Mutating a helical minibinder against ribosome recycling factor

The site on this ribosome recycling factor, from Candidatus Jorgensenbacteria, mixes aromatic rings with polar side chains and an acid. A binder has to cover the rings while leaving the polar groups either partnered or wet. Structures and binding effects here are all predictions; none come from measurements.

Target: MDEIYKRLSAQIDSVINTFHEELSGVRTNRPNAGMVDGIKVSYYDQMTPLKHLGSVSVVPPRELHVQVWDASAIPLVIKAIEASSLGLSVTADGNVIRLFLPELSGERREELVKHVKKIAEQYKIQIRHWRDEFNKEVQKNFDAGDIAEDARFRSREEIQKIIDAGNGKIEALLESKIAEVKE

Starting binder: SYRLRRLREAVEEAGPNPSPGEYERTAKELPKLVREMDRLVKRKKREGDDDGLEQDERDLKEMERIMFAFLAQ

Structure prediction before any mutation:
Amino acid sequence: MDEIYKRLSAQIDSVINTFHEELSGVRTNRPNAGMVDGIKVSYYDQMTPLKHLGSVSVVPPRELHVQVWDASAIPLVIKAIEASSLGLSVTADGNVIRLFLPELSGERREELVKHVKKIAEQYKIQIRHWRDEFNKEVQKNFDAGDIAEDARFRSREEIQKIIDAGNGKIEALLESKIAEVKE
Amino acid sequence: SYRLRRLREAVEEAGPNPSPGEYERTAKELPKLVREMDRLVKRKKREGDDDGLEQDERDLKEMERIMFAFLAQ
């Protein structure tokens, strides 16, 4: 019986971790270095990833800094960033290129809130699937005579407690992300 | 050439698994050496000086190759 609860908890934790990872990809007003990972610069006639040409760092509240190794690459890096679809404002300060995140509009924030709520519902559906799968396993054990009716009842209660805790974690992550989007 | 040798020495000094500080120091140095060689090749072409130019162009390409390999790690 304890093995069943351990397996269920592992599946629920996996769902929560995957949800958290998916939320990390949702753009907010907070900068992250991954935003520029897709930018390539024509440097000595090679399309070179930006991260090879300099060090990218986050400077709160809404800046990224790129310290460029080769000063002669600075105009090329700026051109590549301006050509990107990321909507970042760019200025040069010596060998450091400052990237500014514009604030999200109220309309865009509402769109993102709806989007993350939809994602959360998809993960709650997965949690419900695991509840149903593990309840089926308990029922099979009862039908086979491996557990008594009292044990079946207690197992369903323990499964529901694990499910409720998992859904609570989904809601907490969702609420935290919504607050981040509205900042 | 002298600049190619210096570039190879800089990479060798940093080692196969440089620390973040060693990587940064070398990542700043290699482009300077490549730029010096690039300036030499461009000057020779502009002035019509073809003495050693073909070898200098080969060395510049090799220096670029080594620099890009280092930056990509």

The binder's second helix meets target Trp69, Asp70 and Tyr44, all in loops. Its third helix covers Tyr44 and the strand residues Tyr43, Gln46 and Thr48. Mutations always refer to the binder, and each design is compared with the parent sequence, the best so far.

Design 1. Tyr2Arg + Glu64Leu. Tyr2, in the first helix, has no steady target contact, while Glu64, in the third, rests on target Tyr44. If the binder takes on this pair, its engagement will likely be severely impaired. No reliable pose emerges. Leucine is a reasonable neighbour for a ring, so the contacts do not explain the loss.

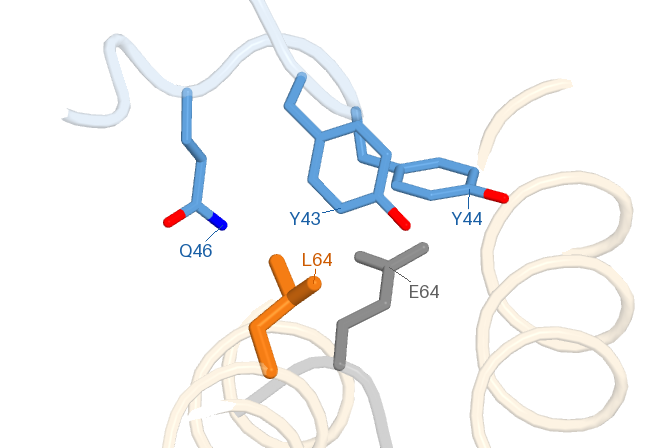
Glu64Leu beside target Tyr43, Tyr44 and Gln46, with the old side chain gray, the new one orange and target residues blue. In every panel, a dashed line is a polar contact in that particular model; the text follows the consensus of the predictions, so the two can differ.

Design 2. Lys28Glu + Val34Glu + Phe68His. Lys28 lies against target Trp69, Val34 against Tyr44, and Phe68 across Tyr43, Tyr44, Gln46 and Thr48. Here, predicted binding gets much worse. The binder has no convincing placement, perhaps because two new acids and a smaller, more polar ring cover the aromatics poorly.

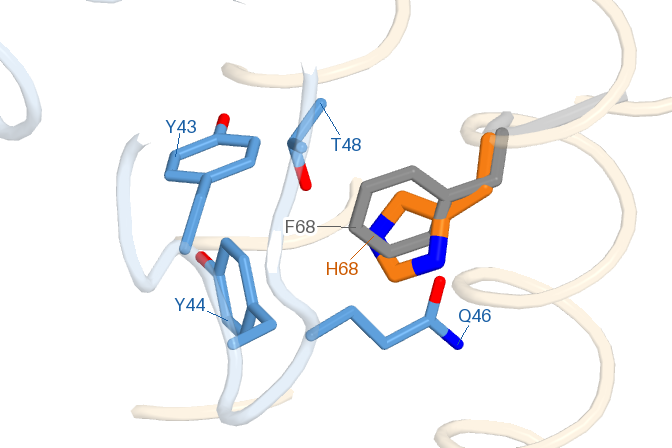
Phe68His, overlaid on the parent's pose, with target Tyr43, Tyr44, Gln46 and Thr48.

Design 3. Tyr23Glu + Arg35Leu + Phe68Ser. Tyr23 touches target Trp69, Arg35 forms a salt bridge with Asp70, and Phe68 spans the tyrosine patch. One would expect this variant to bind far more weakly than the parent sequence. Its pose is uncertain. Two rings and a charge pair disappear together, and any of these losses could matter.

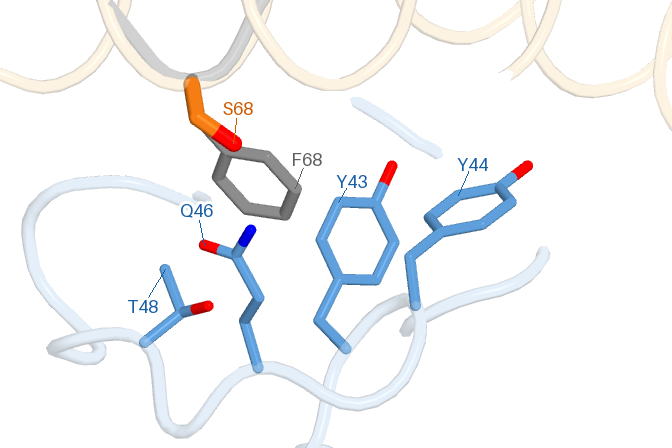
Phe68Ser, overlaid on the parent's pose, with target Tyr43, Tyr44, Gln46 and Thr48.

Design 4. Glu64Leu + Phe68Met. Both original side chains touch target Tyr44, and Phe68 also reaches Tyr43, Gln46 and Thr48. With these mutations, engagement will likely be greatly enhanced. Leu64 keeps the Tyr44 contact, and Met68 keeps all of its predecessor's partners except Thr48. Leucine may spare the cost of burying an acid, but it brought no gain in design 1, so neither mutation earns the credit alone. This becomes the parent sequence.

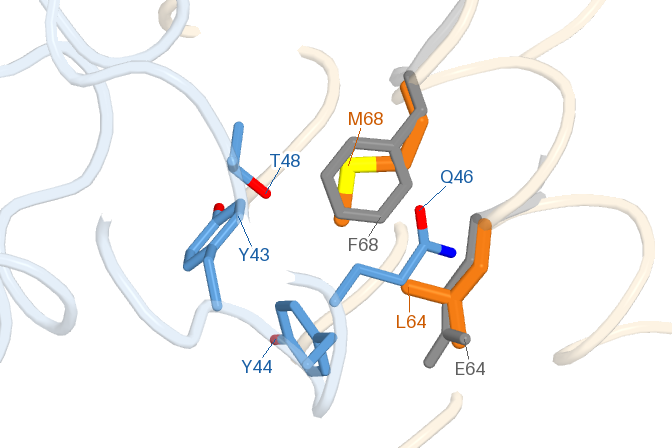
Phe68Met and Glu64Leu with target Tyr43, Tyr44, Gln46 and Thr48.

Design 5. Tyr23Arg + Pro31Lys + Leu71Ala. Tyr23 rests on target Trp69, Pro31 sits against Asp70, and Leu71 grazes His52 and Trp69. Modelled binding gets much worse. The pose shifts: Arg23 finds no steady partner, and binder Glu24, Ala27 and Lys28 leave Trp69. Lys31, Met67 and Ala71 now touch that ring, and Lys31 also meets Asp70, but this apparently cannot replace the original cover.

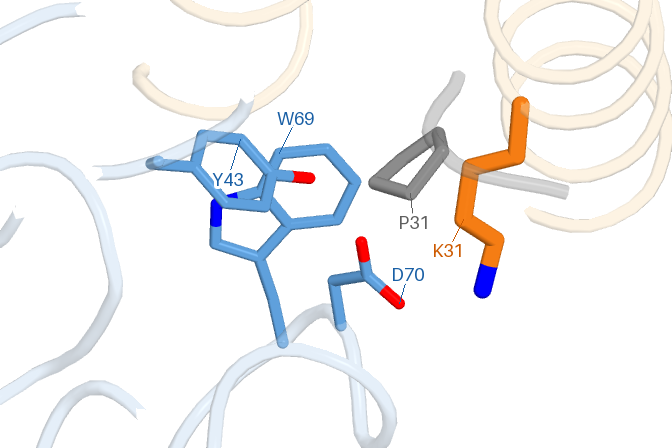
Pro31Lys with target Tyr43, Trp69 and Asp70.

Design 6. Glu24Leu + Met67Phe. Glu24 lies on target Trp69, and Met67 on Tyr43 and Tyr44. One would expect this variant to bind far more weakly. No dependable pose is found. Greater hydrophobicity is not sufficient, and a rigid ring may fit badly where methionine can bend.

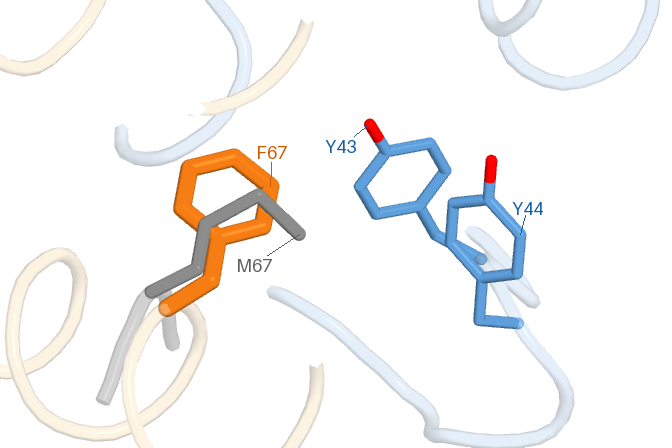
Met67Phe with target Tyr43 and Tyr44.

Design 7. Leu71Gln + Ala72Asn. Near the end of the third helix, both residues brush target His52, and Leu71 also brushes Trp69. If the binder takes on these amides, engagement will likely be badly impaired. The model cannot place it with confidence. Such light contacts explain little, though asparagine may weaken the helix.

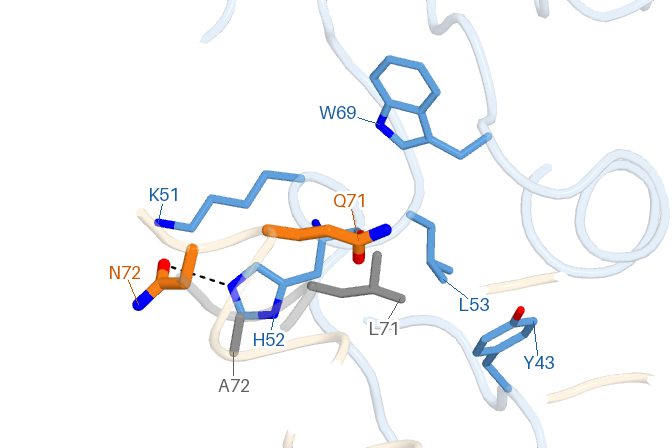
Leu71Gln and Ala72Asn with target Tyr43, Lys51, His52, Leu53 and Trp69.

Design 8. Pro31Thr + Leu64Arg. Pro31 contacts target Asp70, and Leu64 contacts Tyr44. When it comes to this pair, predicted binding gets much worse. Both new residues keep those partners, and binder Leu71 gains a backbone hydrogen bond to His52, but Tyr23 loses Trp69. That loss, or placing a charge against Tyr44, may outweigh the new bond.

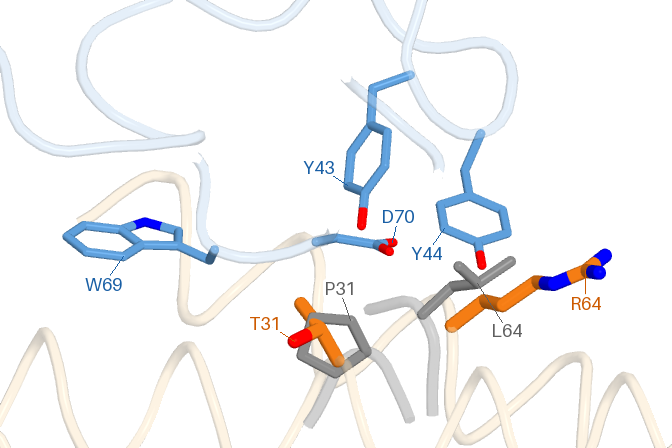
Pro31Thr and Leu64Arg with target Tyr43, Tyr44, Trp69 and Asp70.

Design 9. Glu24Met + Lys28Ser + Asp38Arg. Glu24 and Lys28 lie against target Trp69, while Asp38 only skims Tyr44. One would expect far weaker binding from this variant. There is no trustworthy pose. Serine lacks the long carbon chain that lysine lays on the tryptophan, which is one possible cause.

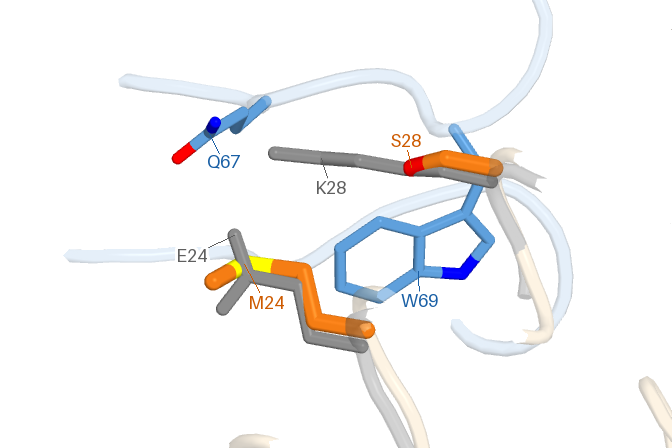
Glu24Met and Lys28Ser with target Gln67 and Trp69.

Design 10. Tyr2Arg + Pro31Met + Met68Phe. Tyr2 has no steady partner, Pro31 touches only target Asp70, and Met68 covers Tyr43, Tyr44 and Gln46. With these mutations, engagement will likely be enhanced. Met31 reaches Tyr43, Leu53, Trp69 and Asp70, Phe68 regains Thr48, and Arg2 makes no lasting contact. Binder Glu24 gains hydrogen bonds to Ser55 and Trp69, and Leu71 a backbone bond to His52, while Met67 leaves Tyr44.

This sequence differs from design 1 only by Pro31Met, which isolates that mutation's benefit in this background. Methionine probably fills space between the aromatics, and replacing proline may also steady the helix. This becomes the parent sequence.

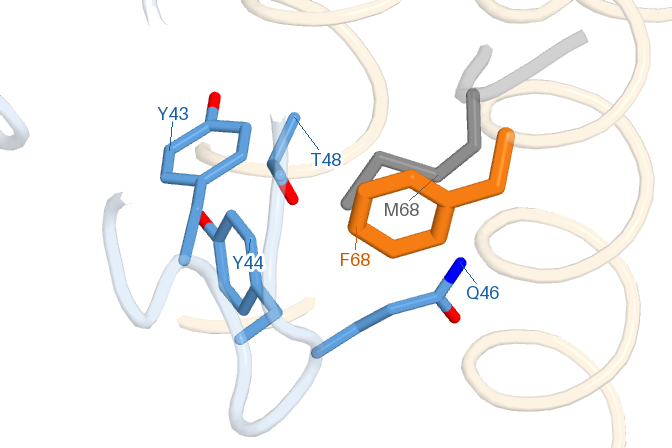
Met68Phe with target Tyr43, Tyr44, Gln46 and Thr48.

Design 11. Tyr23Phe + Glu24Asp + Phe68Tyr. Tyr23 and Glu24 lie on target Trp69, Glu24 hydrogen bonds to it and to Ser55, and Phe68 covers the tyrosine patch. Despite their conservative chemistry, computed binding gets much worse. Phe23 and Ala27 lose Trp69, and the shorter Asp24 touches it but makes neither hydrogen bond. Tyr68 bonds to Thr48 and the Tyr43 backbone but stops packing on both tyrosines, apparently a poor exchange.

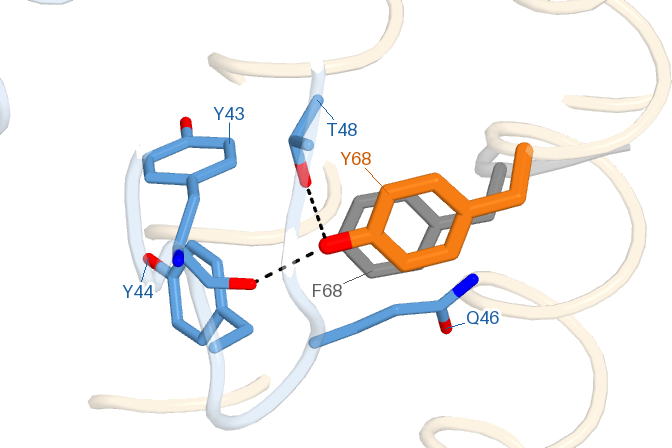
Phe68Tyr with target Tyr43, Tyr44, Gln46 and Thr48.

Design 12. Arg35Tyr + Phe68Asp + Leu71Ala. Arg35 pairs with target Asp70, Phe68 covers the tyrosines, and Leu71 packs and bonds against His52. One would expect this variant to bind far more weakly. No clear pose remains. A short acid probably suits the aromatic patch poorly, although the salt bridge and the leucine side chain vanish too.

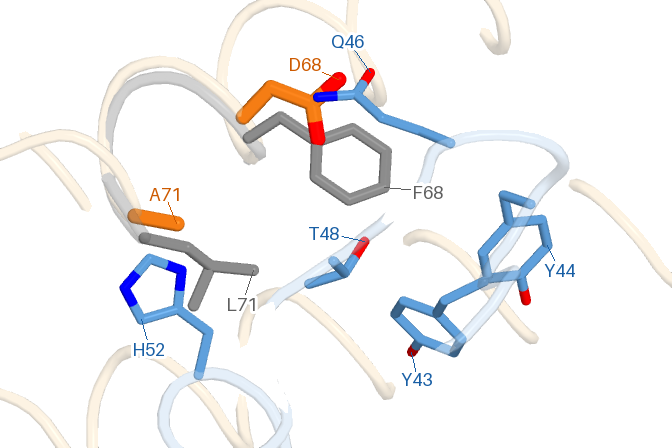
Phe68Asp and Leu71Ala, overlaid on the parent's pose, with target Tyr43, Tyr44, Gln46, Thr48 and His52.

Design 13. Met31Ile + Met67Glu + Ala72His. Met31 spans target Tyr43, Leu53, Trp69 and Asp70, Met67 touches Tyr43, and Ala72 grazes His52. If the binder takes on this set, engagement will likely be severely impaired. Its placement is unresolved. Branched isoleucine may lack methionine's reach, and Glu67 would bring charge to a ring.

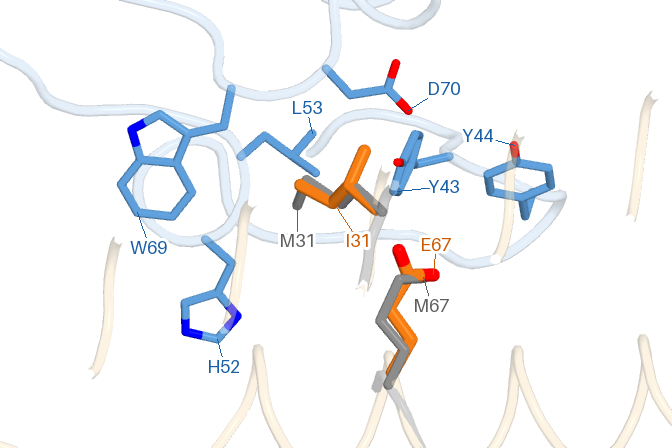
Met31Ile and Met67Glu, overlaid on the parent's pose, with target Tyr43, Tyr44, His52, Leu53, Trp69 and Asp70.

Design 14. Ala27Ser + Leu64Gln + Phe68Trp. Ala27 sits on target Trp69, Leu64 on Tyr44, and Phe68 across both tyrosines. Predicted binding gets much worse, and no credible pose appears. Two nonpolar contacts turn polar, and tryptophan may be too bulky.

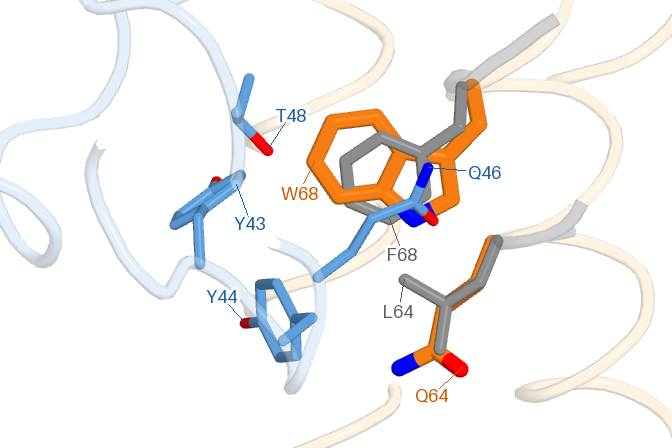
Phe68Trp and Leu64Gln with target Tyr43, Tyr44, Gln46 and Thr48.

Design 15. Arg35Tyr + Asp38Glu. Arg35 holds the salt bridge to target Asp70, and Asp38 rests on Tyr44. One would expect this variant to bind about as tightly as the parent sequence. The pose is different, however: Tyr35 lies on target Gln11 and Ser14, and Glu38 hydrogen bonds to Ser14 and Thr18. The tie therefore does not show that the salt bridge is dispensable at the original site. The parent sequence stays.

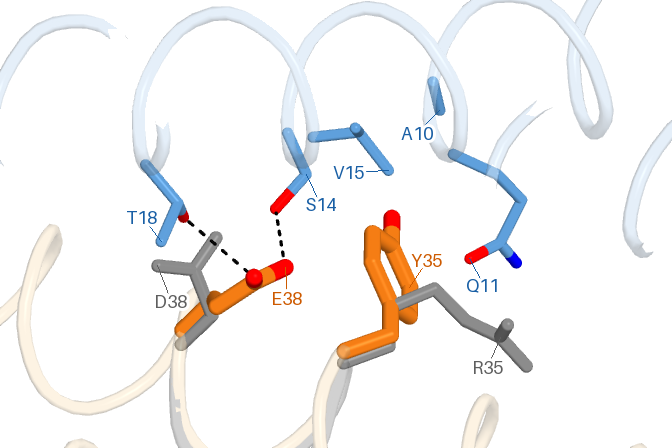
Arg35Tyr and Asp38Glu, with the parent overlaid on the new pose, beside target Ala10, Gln11, Ser14, Val15 and Thr18.

The best overall is design 10, which carries Tyr2Arg + Pro31Met + Glu64Leu relative to the start. It has a confidently modelled interface and is predicted to bind far better than the starting binder.

Final binder: SRRLRRLREAVEEAGPNPSPGEYERTAKELMKLVREMDRLVKRKKREGDDDGLEQDERDLKEMLRIMFAFLAQ

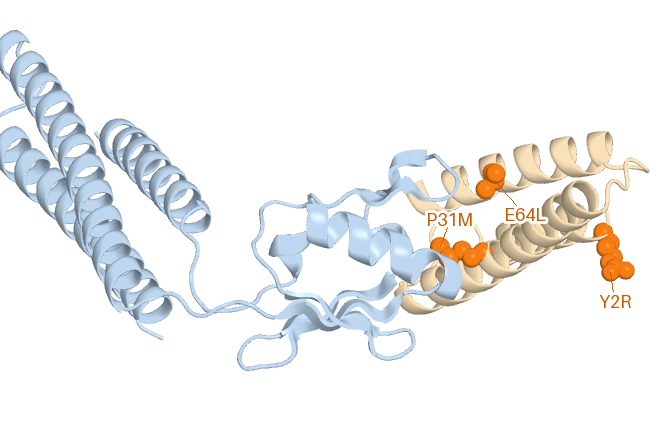
The final complex, with the target pale blue, the binder pale orange and side chains that differ from the start as orange spheres.

The predictions favor close, largely nonpolar cover of this target's aromatics. The clearest evidence is for a long, flexible methionine at binder position 31, reaching target Tyr43, Leu53 and Trp69. The tyrosine patch takes Val34, Leu64, Met67 and phenylalanine or methionine at 68. Trp69 is covered by Tyr23, Glu24, a small Ala27 and the long chain of Lys28. Around these, the favored pose has Glu24 bonding to target Ser55 and Trp69, Arg35 pairing with Asp70, and Leu71 meeting His52.

The predictions disfavor polar or oversized residues at 68, charged or polar ones at 64, and changes that uncover Trp69, even when hydrogen bonds appear elsewhere. Because these mutations come in groups, the warnings apply most firmly to the combinations tried.